# Side chains at the interface of a CheA minibinder

The target was the CheW-like domain of the chemotaxis protein CheA from Treponema pallidum: IIQGLLIRVGQEVYSIPIASVIESHRIKSEEINRIDNYEVFNVRNEVISLLRLDRLFGISCDDEVTGQYHYVVIVGAAEKKVGLMVDALIGEEDVVIKPLRDQFTSSPGIAGASILGDGSVSLIIDVGQLLELGLK

The starting design was a 93-residue minibinder: DKYHRIILNFYERLKKKVKKEFSKKEFKEIMKHVDFAFNVAFVLVDDFPMTDQMLLNIFEMQQIHLSNLPKKFRKIFRKEKKEAEEQLARESQ

The target site combined strand residues, including E12, A113 to I115, V121 and L123, with loops around K98 to S107 and G58 to S60. The binder faced it with helix 2, helix 3 and adjoining loops.

All structures and outcomes here were computed, not measured. Each round made substitutions in the parent, the best design up to that point, and was judged against it.

## Round 1: H65N

For complex formation, the predicted consequence of H65N was a loss. On binder helix 3, H65 had rested against target E12 and hydrogen-bonded to it. Asparagine only grazed target E12, Y14, G58 and L123. Although it can form hydrogen bonds, it was probably too short to engage the glutamate, and the parent was kept.

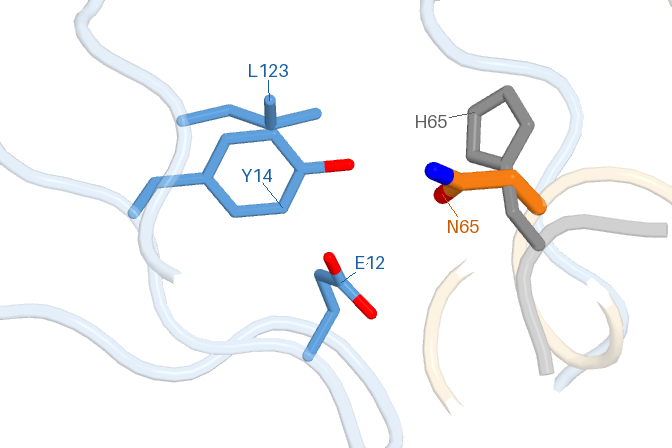
H65N beside target E12, Y14 and L123, with the old side chain gray, the new one orange and target residues blue. In every panel, a dashed line is a polar contact in that particular model; some don't hold up in repeat predictions, and the text doesn't count them.

## Round 2: V40P and Q62M

When V40P and Q62M were examined together, modelled binding fell sharply. Proline in helix 2 retained valine's contacts with target L100 and L123, while position 62 in helix 3 had no stable contact before or after. Elsewhere, binder F36 lost target L100, and binder H65 lost target E12. Proline lacks the amide hydrogen used in helical hydrogen bonding, making it the likelier cause, but neither substitution was tested alone. Both were dropped.

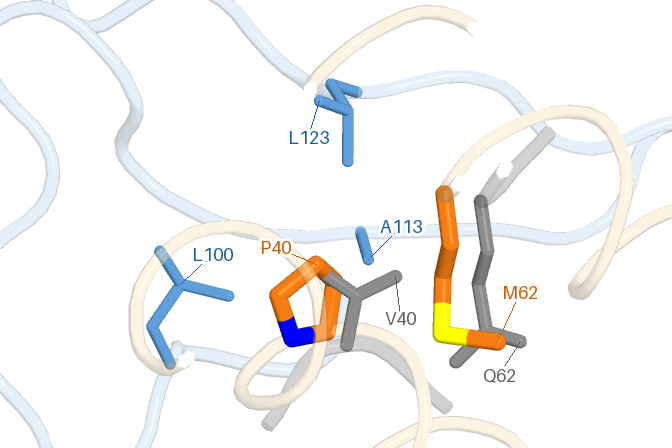
V40P and Q62M, shown with target L100, A113 and L123.

## Round 3: N57Q

On this prediction, N57Q made binding weaker. N57 in binder helix 3 had lain against target G119 and S120, hydrogen-bonding to the G119 backbone. Glutamine still touched G119 but lost that bond and the S120 contact. Its extra methylene may have fitted poorly so near the target's main chain, and N57 stayed.

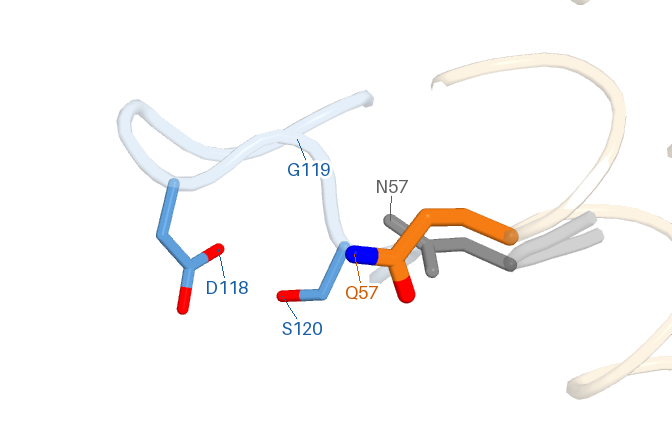
N57Q next to target D118, G119 and S120.

## Round 4: F59L and S67G

Incorporating F59L and S67G slightly raised the predicted affinity, and the pair entered the parent. Neither phenylalanine nor leucine at position 59, in binder helix 3, consistently met the target. Binder loop residue S67 had brushed target S60, whereas glycine made no lasting contact. The contacts did not explain this small gain, and neither substitution could be credited alone.

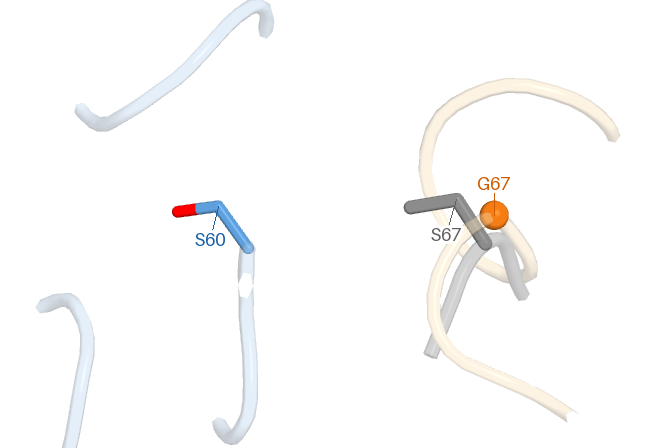
S67G near target S60.

## Round 5: R13K

The R13K change seemed to do little to computed binding. Both side chains are positively charged, and neither engaged the target from this position in helix 1. Some contacts shifted elsewhere, including a new salt bridge from binder D47 to target R101, without a net benefit. The parent remained in place.

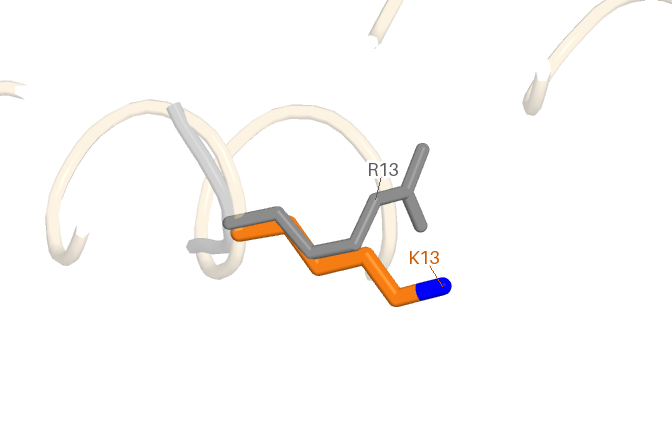
R13K on the binder, with no target residue near enough to draw.

## Round 6: N39A

The model suggested that N39A hindered recognition of the target. N39 in binder helix 2 had hydrogen-bonded to the backbone of target R101. Alanine's methyl group cannot do so, and it met target F104 instead. Binder V43 also lost target L100 and R101, and binder F36 lost target L123. Asparagine may have helped seat the helix against this loop, and it was retained.

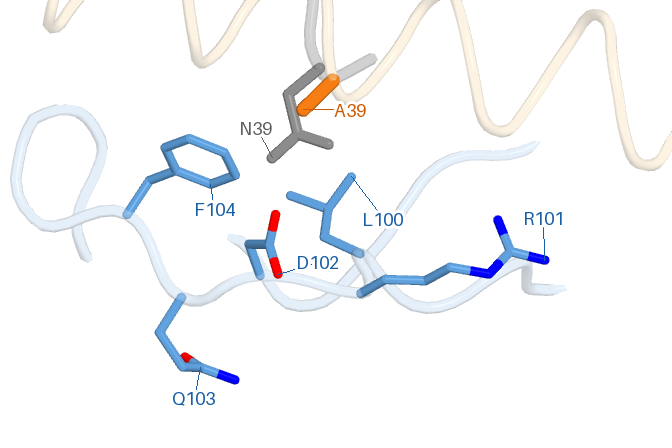
N39A along target residues L100 to F104.

## Round 7: F48W

F48W brought a predicted gain in complex formation and was carried forward. From the binder loop after helix 2, tryptophan touched the same target residues as phenylalanine had: V96, K98, S114 and I115. Target K98 also gained packing from binder L44 and a hydrogen bond from the backbone of binder D47. The larger indole ring plausibly covered this patch more fully, including the nonpolar stem of the lysine.

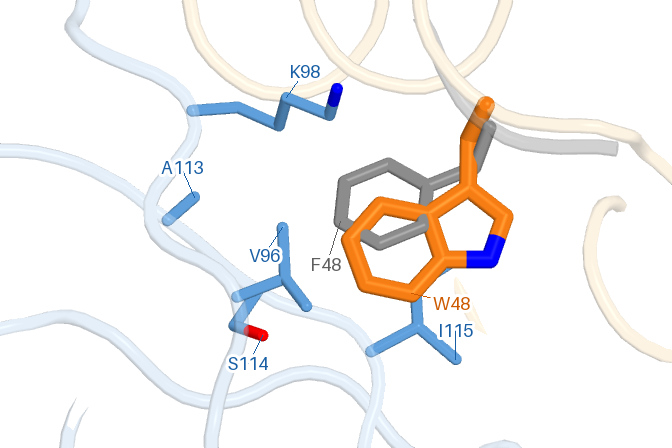
F48W with target V96, K98, A113, S114 and I115.

## Round 8: H65R

H65R was examined next, and modelled binding was essentially unaffected. Arginine replaced histidine's hydrogen bond to target E12 with a salt bridge and added hydrogen bonds to target Y14 and S107. Extra polar contacts need not pay, since the cost of desolvating and ordering a long, charged side chain can offset them. The parent kept H65.

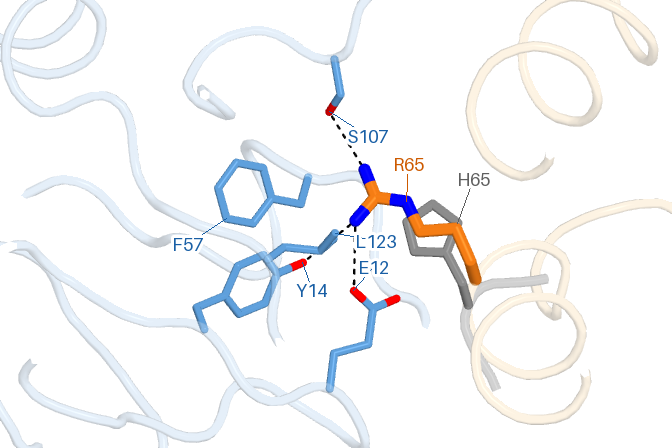
H65R among target E12, Y14, F57, S107 and L123.

## Round 9: D35N

D35N left predicted binding about the same. D35 in binder helix 2 had no regular partner on the target, whereas the neutral asparagine leaned on target T105. Binder N39 gained a hydrogen bond to that threonine's backbone, while binder N57 lost target S120. The charge at position 35 apparently mattered little, and the substitution was not adopted.

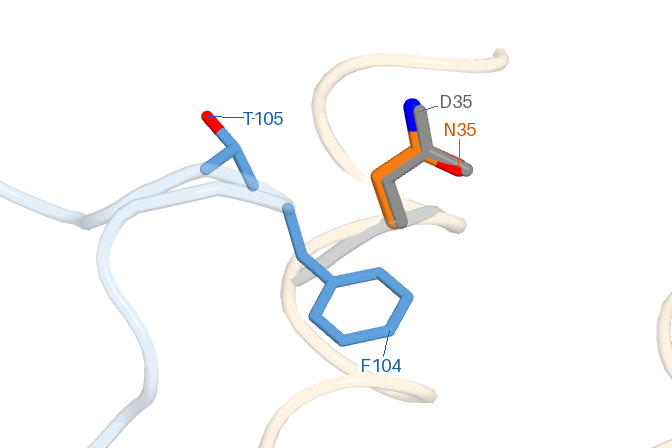
D35N beside target F104 and T105.

## Round 10: H65K

Incorporating H65K did not appreciably alter the expected affinity, so histidine stayed. Lysine formed a salt bridge with target E12, histidine's partner, and a hydrogen bond to target Y14. Taken with asparagine and arginine, this suggested that binder position 65 needed to reach E12, but gained little from a full positive charge.

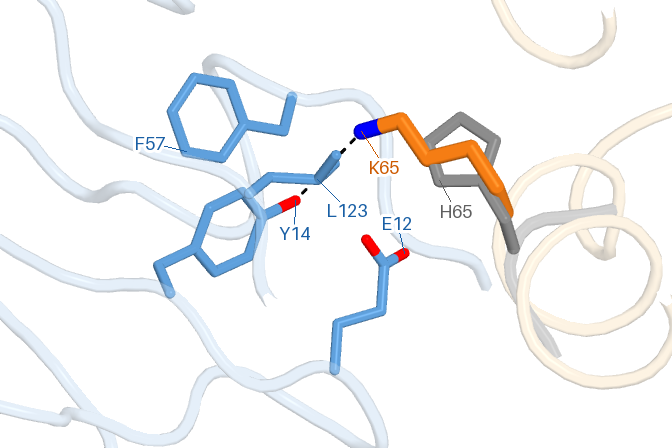
H65K among target E12, Y14, F57 and L123.

## Round 11: N57Y

The N57Y change seemed to hurt predicted binding severely and was discarded. Asparagine had fitted against target G119 and S120, but with tyrosine the binder could not be placed reliably, so no new contacts could be trusted. A bulky ring may have lacked room where even glutamine had been unfavorable.

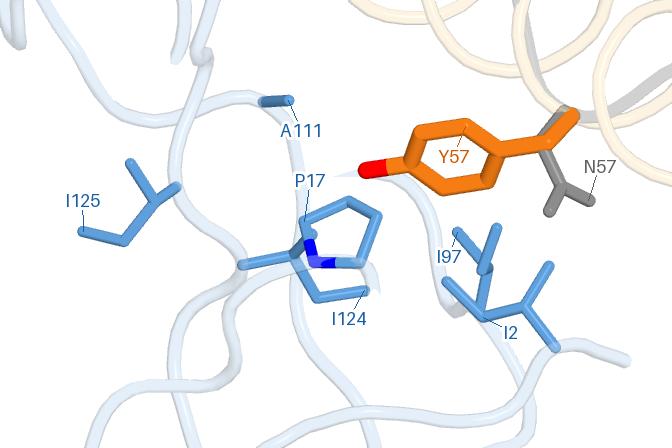
N57Y, with the old binder overlaid on the new pose and target I2, P17, I97, A111, I124 and I125 drawn.

## Round 12: F36L and D46W

The model suggested that F36L and D46W together greatly hindered recognition. Both lay in binder helix 2. F36 had nestled against target L100, S107, I110 and L123, while leucine reached only target T105 and S107. Binder D46 had formed a salt bridge with target R101, which tryptophan merely skimmed. The lost hydrophobic packing, the lost charge pair or both could have been responsible. Neither substitution was kept.

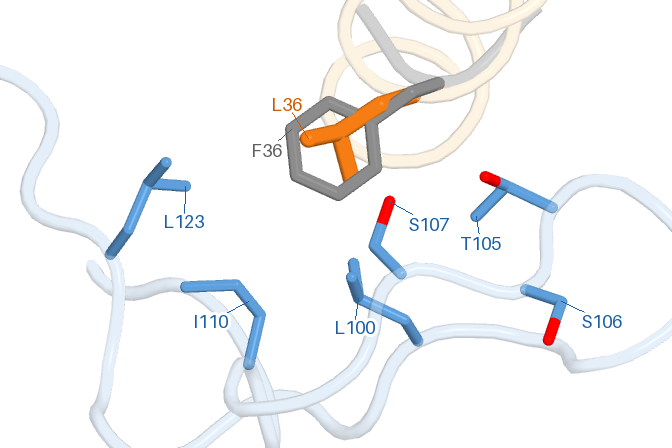
F36L with target L100, T105, S106, S107, I110 and L123.

## Round 13: M61W

For M61W, the computed consequence was a gain in binding, and this design became the parent. Methionine in binder helix 3 had contacted target V121. Tryptophan kept that contact, extended to target L123 and hydrogen-bonded to target E12. Indole combines a broad nonpolar face with an NH donor, which probably suited a hydrophobic patch bordered by a carboxylate. The gain came even though binder M54 lost target I115 and binder N57 lost target S120.

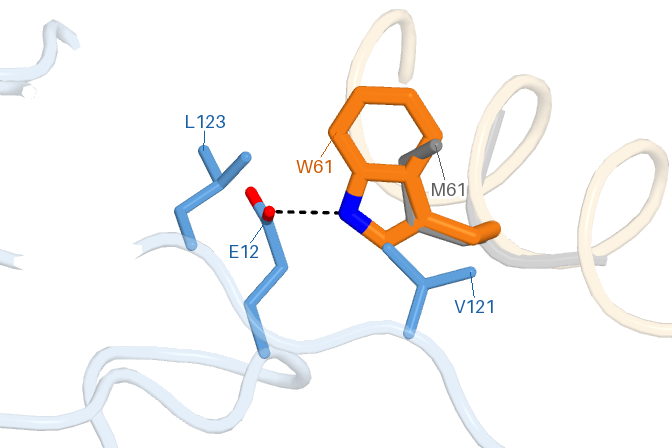
M61W beside target E12, V121 and L123.

## Round 14: N57D

When N57D was examined, predicted binding hardly moved. Aspartate lost asparagine's hydrogen bond to the backbone of target G119 and made only glancing contact there. Because aspartate is close to asparagine in size, while glutamine and tyrosine are larger, compactness seemed to matter more than the bond, although the parents differed between those rounds. The binder kept N57.

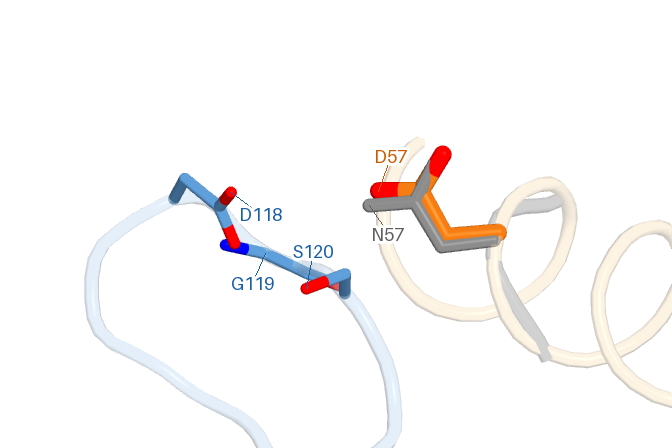
N57D next to target D118, G119 and S120.

## Round 15: N68S

On this prediction, N68S made binding little different. Binder loop residue N68 had hydrogen-bonded to the backbone of target G58, and serine bonded to the backbones of both target G58 and S60. Either small polar side chain appeared adequate, and the parent was unchanged.

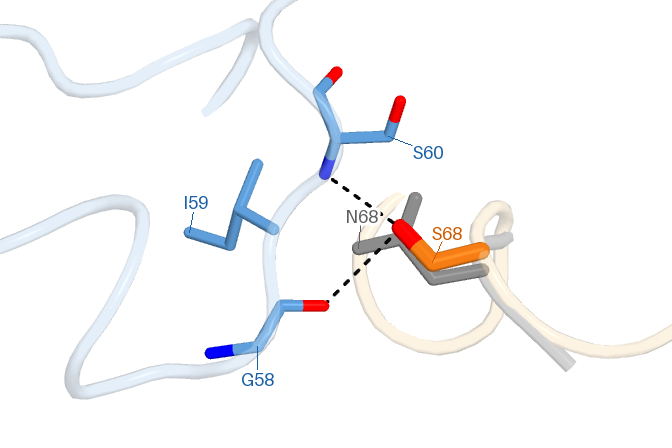
N68S beside target G58, I59 and S60.

## The final design and what the target favors

The best design came from round 13 and carried F48W, F59L, M61W and S67G. Its interface was modelled with confidence, and its predicted binding was far better than that of the starting design.

Final sequence: DKYHRIILNFYERLKKKVKKEFSKKEFKEIMKHVDFAFNVAFVLVDDWPMTDQMLLNILEWQQIHLGNLPKKFRKIFRKEKKEAEEQLARESQ

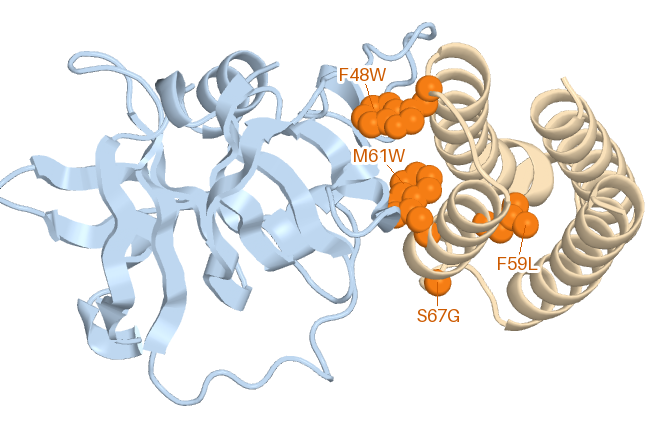
The whole final complex, with the target pale blue, the binder pale orange and side chains that differ from the start as orange spheres.

The predictions favored a hydrophobic center, with binder F36, V40, V43 and L44 spread over the target surface around L100, I115, V121 and L123. They preferred tryptophan at binder position 48, against target V96, K98, S114 and I115, and at binder position 61, where it could both pack and hydrogen-bond to target E12.

Around that center, they favored a compact binder residue at 57, asparagine over alanine at 39, and a donor at 65 long enough to reach target E12. Asparagine or serine served at 68. Binder D46 and D47 paired with target R101, though neither was tested alone. The predictions argued against enlarging position 57 or shortening 39 or 65. On the evidence of paired substitutions only, they also disfavored proline within helix 2 and giving up both the F36 ring and the D46 charge.